# Mutations in a nanobody modelled against a Pirellulales Death on curing protein

The target was a Death on curing protein from Pirellulales, possibly a single domain of it. The site was a largely helical surface with an adjoining strand, where hydrophobic side chains lay among charged ones. The binder was a 118-residue nanobody (VHH), numbered sequentially along the chain, as was the target. All structures and outcomes described here were computed, and none came from an assay.

Target sequence: MSLRHRLSSLAEQDVAQIVEYLAKANLDAALAFIDQLSERFRLLEAYPESGERYSDPQRGLRRTSLDNYVVIYQTLDDAILIVRVVHGARDLHELL

Starting binder sequence: EVQLVESGGGLVQAGGSLRLSCAASGSNPESPSRRWYRQAPGKQRELVASIIETFLPIYVDSVKGRFTISRDNAENTLYLQMNSLKPEDTAVYYCWDLDSVVGGKDYWGQGTQVTVSS

Folding the sequences together gives this model.
Amino acid sequence: MSLRHRLSSLAEQDVAQIVEYLAKANLDAALAFIDQLSERFRLLEAYPESGERYSDPQRGLRRTSLDNYVVIYQTLDDAILIVRVVHGARDLHELL
Amino acid sequence: EVQLVESGGGLVQAGGSLRLSCAASGSNPESPSRRWYRQAPGKQRELVASIIETFLPIYVDSVKGRFTISRDNAENTLYLQMNSLKPEDTAVYYCWDLDSVVGGKDYWGQGTQVTVSS
Repeated sequence: MSLRHRLSSLAEQDVAQIVEYLAKANLDAALAFIDQLSERFRLLEAYPESGERYSDPQRGLRRTSLDNYVVIYQTLDDAILIVRVVHGARDLHELL
Repeated sequence: EVQLVESGGGLVQAGGSLRLSCAASGSNPESPSRRWYRQAPGKQRELVASIIETFLPIYVDSVKGRFTISRDNAENTLYLQMNSLKPEDTAVYYCWDLDSVVGGKDYWGQGTQVTVSS
């Protein structure tokens, strides 16, 4: 049975900030980002191990790239938890 | 098969309010992206509002502050609260859903008419 995704509160804030930034310049860009992100979430539900292992193996974090963004997630017993969605040039250790 | 049924349209005077509903069946109730579009006579269909998950609404500038998109995943229903209606809001309003079960195929409702008289 495939898992469902959930966003952490920090991931929700991340997504909101990205969408606000994109929408100020171009609403179509914001909508395209949303569609791509949604499809990536479905991919992770189907293939939870498709992302690269990230940071501390005990935490079980993985990452996957989406254009210039990185989705950081982990697999829980009952869900795919989206931990962060960040611009790929940032130092991810500072965010975790 | 995904089916979307809009309701709540009607005739209302300018300044009035309407609440649209979109009942979905056959779709994932937790579908990550749902939207309202509208089409006035002789014009192209345009976005009105989008909601990602349950937490992030997006609106076109012409409706910001007047319209509120929301959803109830338990009832698999999308809503559009429309306040301070203007004659230029007159259109057929369509519900849109991206079916996560069928690899990204989008689905449209049949639409509900909203007419705002001056």

Each candidate was made from, and compared with, the best design at that point, called the parent. Mutations always refer to the binder.

## P32L + S100P

In the starting binder, Pro32 of CDR1 rested on target Ser38, while Ser100 of CDR3 lay against target Arg42 and formed a backbone hydrogen bond with it. When it came to P32L + S100P, predicted binding improved, and this candidate became the parent.

Leu32 reached target Leu37 and Phe41 as well as Ser38, whereas Pro100 only grazed Arg42. The added hydrophobic packing may have outweighed the lost hydrogen bond, although neither mutation was tested alone.

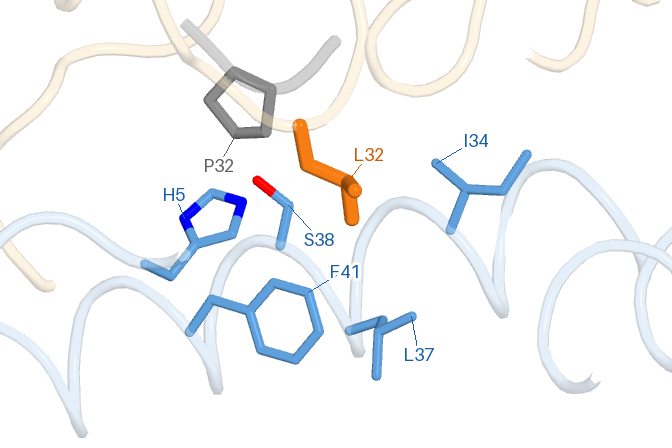
P32L beside target Leu37, Ser38 and Phe41, with the old side chain in gray, the new one in orange and target residues in blue. Throughout, dashed lines are the polar contacts of just the one model drawn; only those that persist from model to model count as bonds in the text.

## F55G

Phe55 of CDR2 packed against target Leu7 and Glu12. In the prediction, F55G weakened binding, and the parent was kept.

Gly55 made no lasting contact. Binder Glu53 and Thr54 gained packing on target His5 and Glu12, respectively, but apparently could not replace a ring that bridged strand and helix.

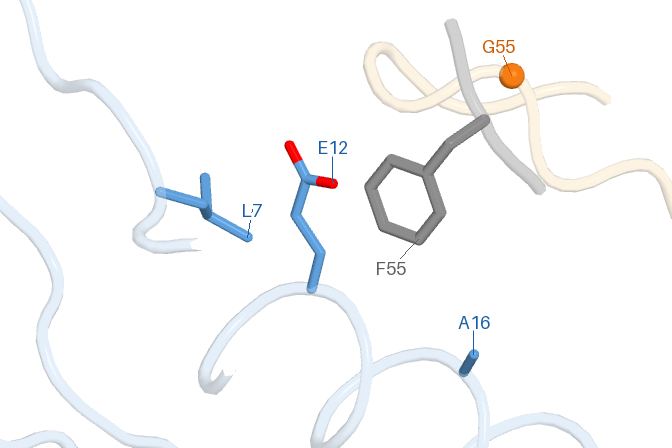
F55G with target Leu7, Glu12 and Ala16.

## P29E + L98D

Pro29 of CDR1 lay against target Arg4, and Leu98 of CDR3 against target Arg42. With P29E + L98D applied, predicted binding was roughly maintained, so the parent stood.

Both acids formed salt bridges with those arginines, and Asp98 also hydrogen-bonded to target Ser38. Exposed ion pairs often barely repay the cost of shedding water, which may explain the lack of benefit.

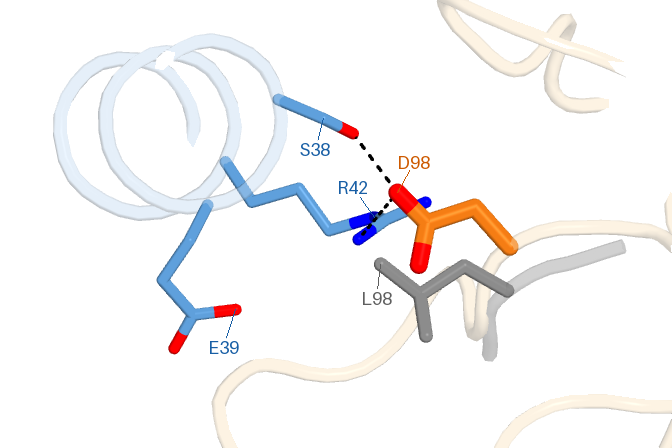
L98D with target Ser38, Glu39 and Arg42.

## L32S + V102T

Binder Leu32 covered target Leu37, Ser38 and Phe41, and Val102 of CDR3 touched target Arg42 and Leu43. As for L32S + V102T, the binder was predicted to bind worse, and the pair was dropped.

Ser32 exchanged its packing for a hydrogen bond to Arg42, and Thr102 had no stable contact. Both mutations put hydroxyls where nonpolar groups had been. The lost packing probably counted for more than the gains nearby, which included a salt bridge from binder Glu30 to target Arg4.

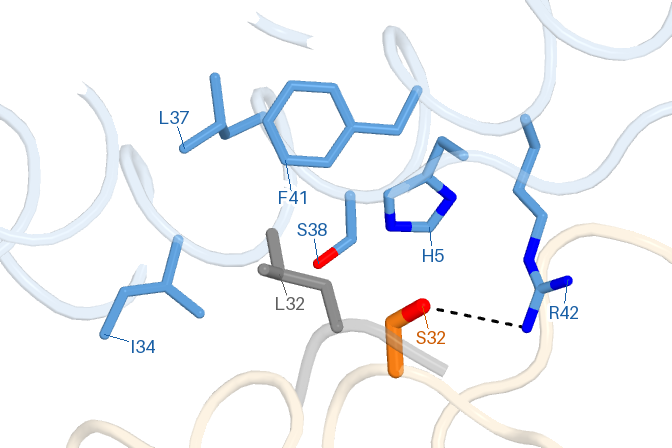
L32S with target Leu37, Ser38, Phe41 and Arg42.

## P29T + E30P

In CDR1, Pro29 rested on target Arg4, while Glu30 only brushed target Arg4 and His5. For P29T + E30P, computed binding stayed about where it was, and the parent was retained.

Thr29 packed on both Arg4 and target Arg42, and Pro30 remained marginal. This stretch of the loop seemed to tolerate modest substitutions.

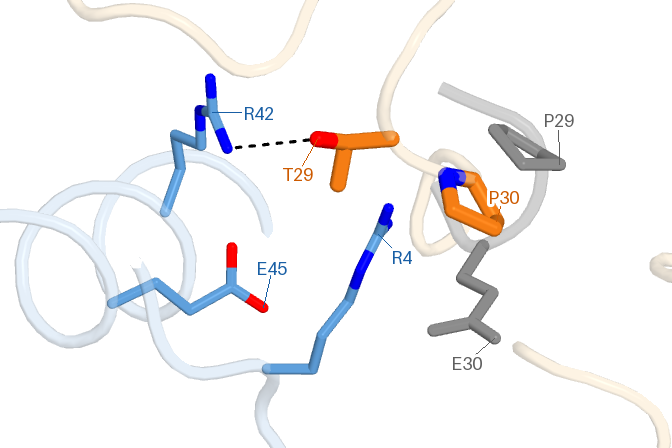
P29T + E30P near target Arg4, Arg42 and Glu45, with the old binder laid onto the new pose.

## V102L

Val102 of CDR3 contacted target Arg42 and Leu43. In the model, V102L left binding essentially as it was, and it was not adopted.

The longer leucine kept Leu43 and reached target Tyr47 but gave up Arg42, apparently an even exchange.

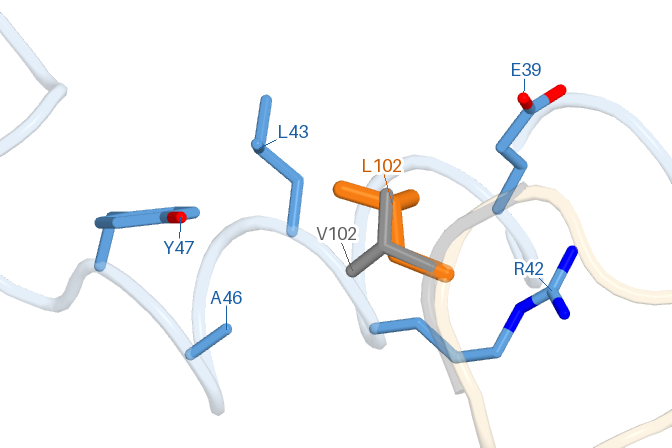
V102L with target Arg42, Leu43 and Tyr47.

## P29W + R35F

Binder Pro29 touched target Arg4. Binder Arg35, also in CDR1, packed on target Leu31 and formed a salt bridge with target Asp35. With P29W + R35F applied, predicted binding was greatly reduced, and the candidate was discarded.

No reliable pose emerged, so new contacts could not be assigned. Phenylalanine cannot form that salt bridge, which offered one explanation, but the bulk of Trp29 may also have contributed.

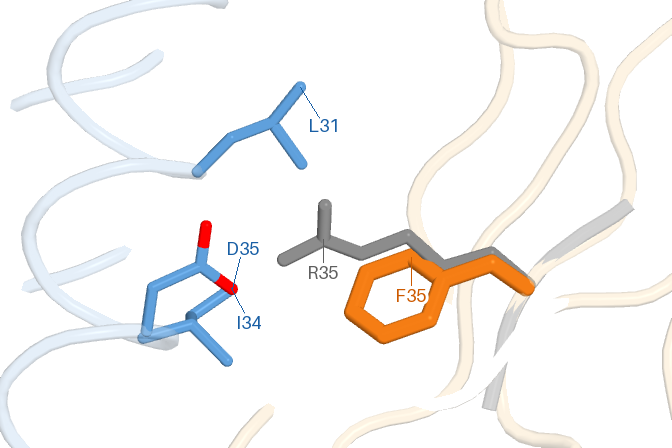
R35F near target Leu31, Ile34 and Asp35, with the variant laid onto the parent's pose.

## F55H + W96H

Binder Phe55 lay on target Leu7 and Glu12, while Trp96 of CDR3 scarcely reached target Asp35. As for F55H + W96H, the binder was expected to bind far worse, and the parent remained.

Neither histidine held a contact with the target. The smaller, more polar ring was probably a poor substitute for phenylalanine against Leu7. Removing the tryptophan may also have disturbed the binder's own packing.

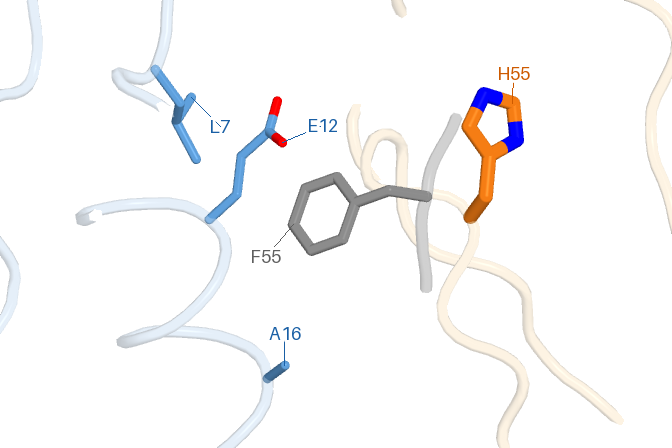
F55H with target Leu7, Glu12 and Ala16.

## L56W + G103K

Leu56 of CDR2 packed on target Ala16 and Val19, and Gly103 of CDR3 made a backbone hydrogen bond to target Glu39. When it came to L56W + G103K, predicted binding worsened, and neither mutation was kept.

Trp56 retained only Ala16, with binder Ile52 now touching Val19. Lys103 packed on Glu39 without forming a salt bridge, and the backbone hydrogen bond passed to binder Gly104. The indole may have fitted the helix less well than leucine, though its effect was not isolated.

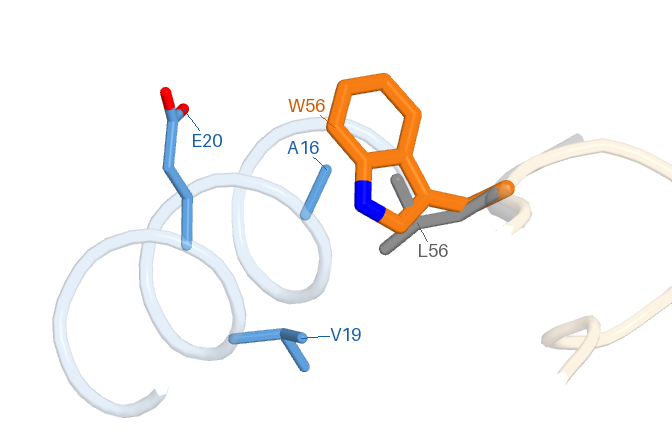
L56W with target Ala16, Val19 and Glu20.

## S50D + I52L

In CDR2, Ser50 made only glancing contact with target Leu31, and Ile52 packed on target Ile34. In the prediction, S50D + I52L weakened binding severely, so the parent was unchanged.

The complex could not be modelled with confidence. A carboxylate beside hydrophobic Leu31 could have been costly to bury, but the altered branching at position 52 could not be excluded as a cause.

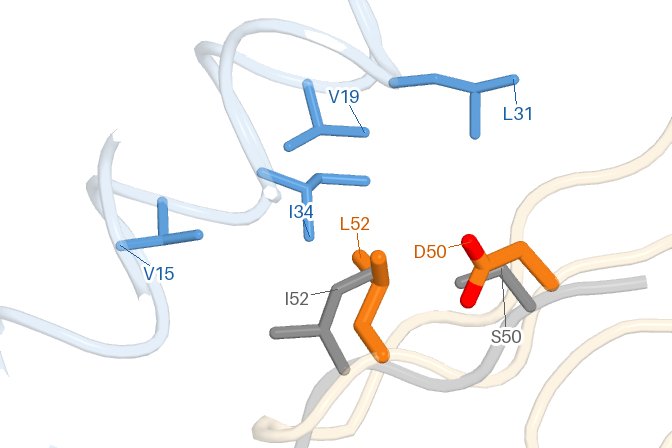
S50D + I52L with target Val15, Val19, Leu31 and Ile34.

## F55Y + I58Y

In CDR2, Phe55 contacted target Leu7 and Glu12, and Ile58 contacted target Val19. With F55Y + I58Y applied, modelled binding was sharply reduced, and the pair was set aside.

The pose shifted. Tyr55 kept Leu7 and hydrogen-bonded to target His5, while Tyr58 extended from Val19 to target Ala23 and Leu27. However, binder Glu53 lost its hydrogen bond to His5, and binder Leu32 and Leu56 left target Leu37 and Ala16, respectively. The larger side chains seemed to win contacts by displacing the rest of the interface.

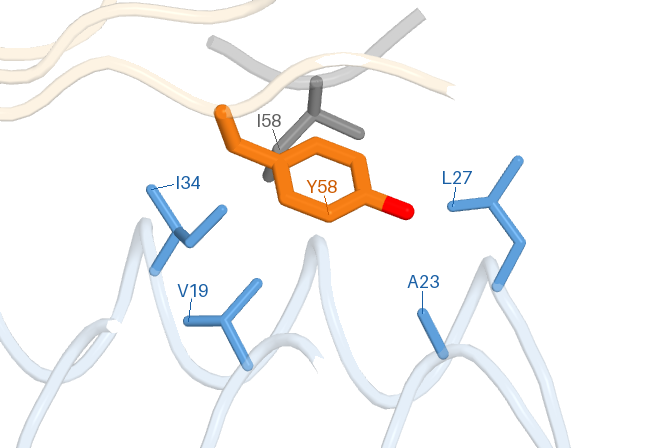
I58Y with target Val19, Ala23, Leu27 and Ile34.

## L32V + L56W

Binder Leu32 spanned target Leu37, Ser38 and Phe41, and binder Leu56 lay on target Ala16 and Val19. As for L32V + L56W, the binder was predicted to bind much worse, and the parent was kept.

The shorter Val32 no longer reached Leu37, and Trp56 again lost Val19. The decline exceeded that with L56W + G103K, suggesting a cost to shortening residue 32, although the two candidates also differed at position 103.

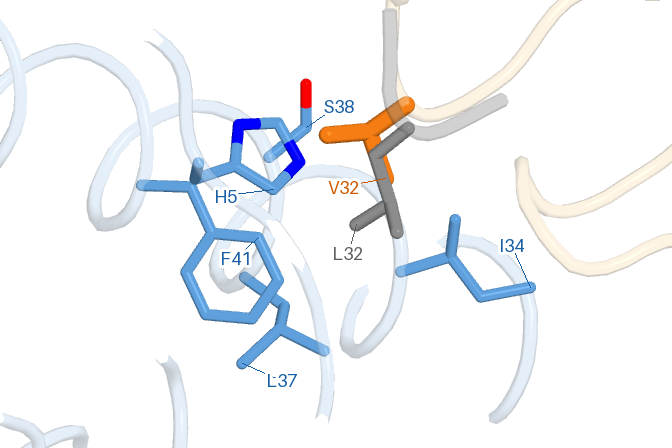
L32V with target Leu37, Ser38 and Phe41.

## N28T

Asn28 of CDR1 packed against target Arg4 and hydrogen-bonded to it. For N28T, predicted binding stayed near that of the parent, which was retained.

Thr28 had no persistent contact, while binder Leu32 gained a backbone hydrogen bond to target Ser38. The link from position 28 to Arg4 therefore appeared dispensable.

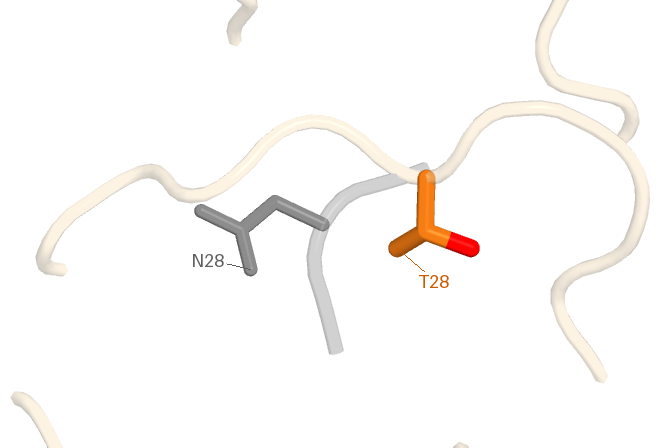
N28T, with the old binder laid onto the new pose and no target residue close enough to be drawn.

## I52F

Ile52 of CDR2 packed on target Ile34 alone. In the model, I52F strengthened binding, and this candidate became the parent.

Phe52 kept Ile34 and added target Val15, Leu37 and Phe41. Binder Leu32 gave up Leu37 and touched target His5, and binder Glu30 formed a salt bridge with target Arg4. As this was a single mutation, the gain could be assigned to it, most likely because the ring filled hydrophobic space that isoleucine had left open.

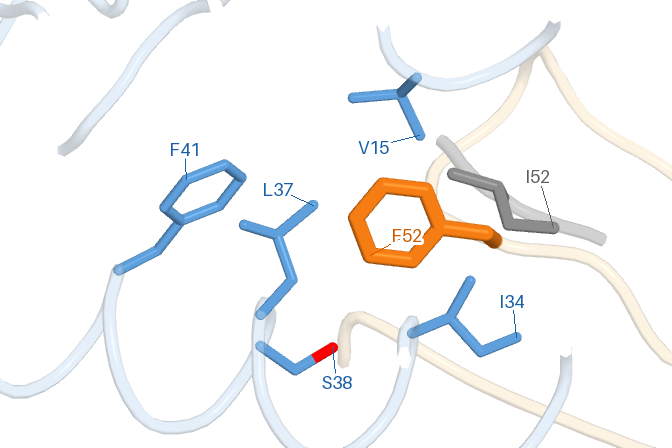
I52F with target Val15, Ile34, Leu37 and Phe41.

## N28M + W96F

In the new parent, binder Asn28 barely met target Arg42, and binder Trp96 was at the fringe of target Asp35. With N28M + W96F applied, binding was predicted to be about the same, and the pair was not carried forward.

Neither new residue engaged the target steadily, consistent with both positions contributing little direct contact.

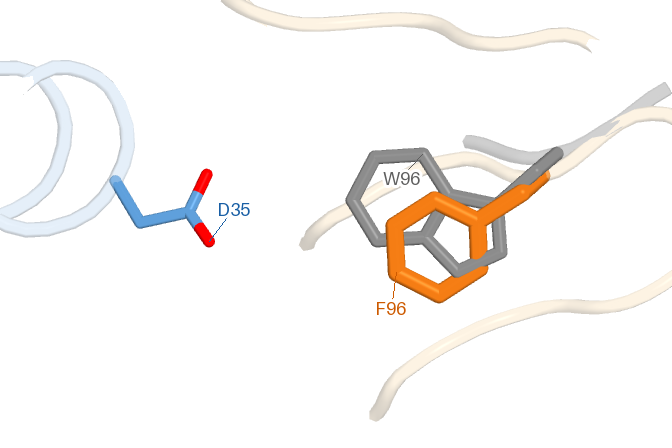
W96F with target Asp35.

## P29I + T54S

Neither Pro29 of CDR1 nor Thr54 of CDR2 had a steady target contact in this parent. As for P29I + T54S, the binder was predicted to bind better, and the candidate became the parent.

Ile29 packed on target Arg4, which binder Glu30 released, while Ser54 stayed clear of the target. Binder Ser33 gained a hydrogen bond to target Asp35, and binder Arg35 one to the backbone of target Leu31. CDR1 may have settled more favorably, but the two mutations were not separated.

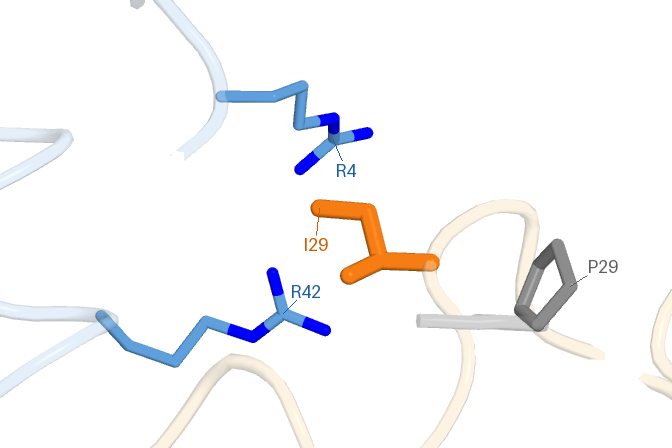
P29I near target Arg4 and Arg42, with the old binder laid onto the new pose.

## F55I + L98M

Binder Phe55 now packed on target Leu7, Glu12 and Val15, and binder Leu98 on target Asp35. When it came to F55I + L98M, predicted binding fell steeply, and the parent stood.

Ile55 kept only Glu12, while Met98 preserved the contact with Asp35. Binder Ser33 also lost its hydrogen bond to Asp35. Together with the earlier variants at position 55, this suggested that the phenyl ring's shape and reach mattered, beyond hydrophobicity alone.

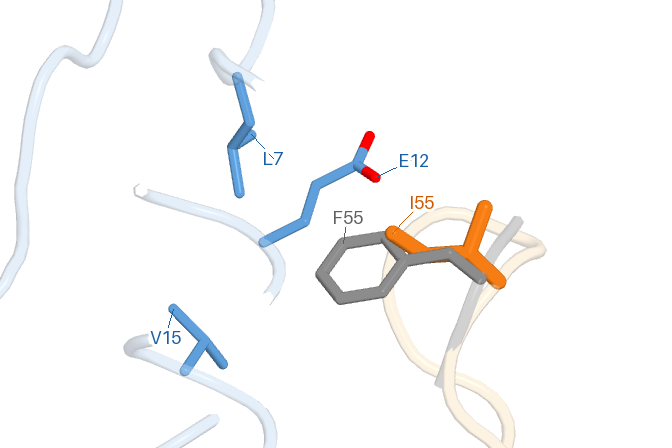
F55I with target Leu7, Glu12 and Val15.

## R35K

Binder Arg35 packed on target Leu31, hydrogen-bonded to its backbone and formed a salt bridge with target Asp35. In the prediction, R35K weakened binding greatly, and it was not adopted.

Lys35 kept the salt bridge but lost both interactions with Leu31. Binder Leu47 and Leu98 also came away from target Leu27 and Asp35, respectively. Positive charge was evidently insufficient, probably because only arginine's longer side chain and flat guanidinium group could serve both target residues at once.

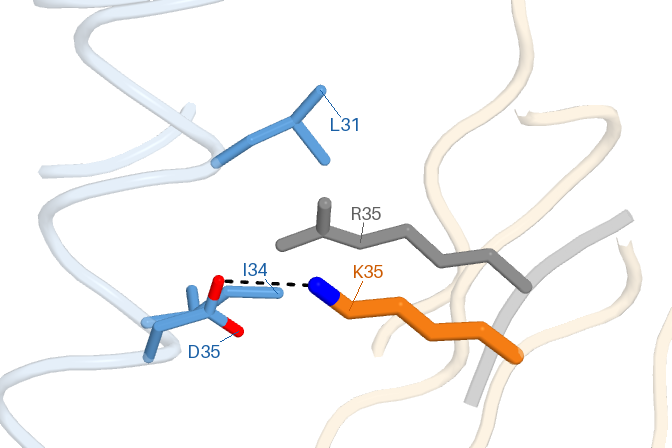
R35K with target Leu31, Ile34 and Asp35.

## The final design and what the target favored

The best design carried P29I + P32L + I52F + T54S + S100P. It was predicted to bind far better than the starting nanobody, and its interface was modelled with confidence.

Final binder sequence: EVQLVESGGGLVQAGGSLRLSCAASGSNIESLSRRWYRQAPGKQRELVASIFESFLPIYVDSVKGRFTISRDNAENTLYLQMNSLKPEDTAVYYCWDLDPVVGGKDYWGQGTQVTVSS

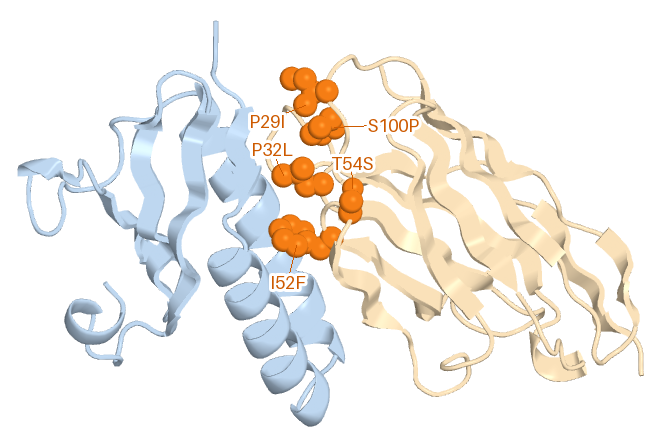
The whole final complex, with the target in pale blue, the binder in pale orange and the side chains that differ from the start as orange spheres.

The predictions favored close hydrophobic packing from CDR1 and CDR2. Binder position 52 did best with phenylalanine, lying across target Val15, Ile34, Leu37 and Phe41. Position 55 favored phenylalanine against target Leu7, Glu12 and Val15, and every candidate that replaced it fared worse. Leucine was favored at position 32, against target His5, Ser38, Phe41 and Arg42, and at position 56, against target Val15, Ala16 and Val19, although both preferences rested on paired mutations. Binder Ile58 on target Val19 and framework Leu47 on target Leu27 and Leu31 completed the patch.

The clearest polar preference was for arginine at binder position 35, engaging both target Asp35 and Leu31. Hydrogen bonds from binder Ser33 to target Asp35 and from binder Glu53 to target His5 accompanied it, but were not probed directly. Binder positions 28 to 30, 98 and 102 accepted several substitutions, and added salt bridges to target Arg4 and Arg42 brought no predicted gain.

The predictions argued most directly against replacing binder Arg35, even with lysine, or removing the ring of Phe55. With less certainty, they also disfavored shortening residue 32, placing large aromatics at positions 56 or 58, and putting an acid at position 50 beside target Leu31.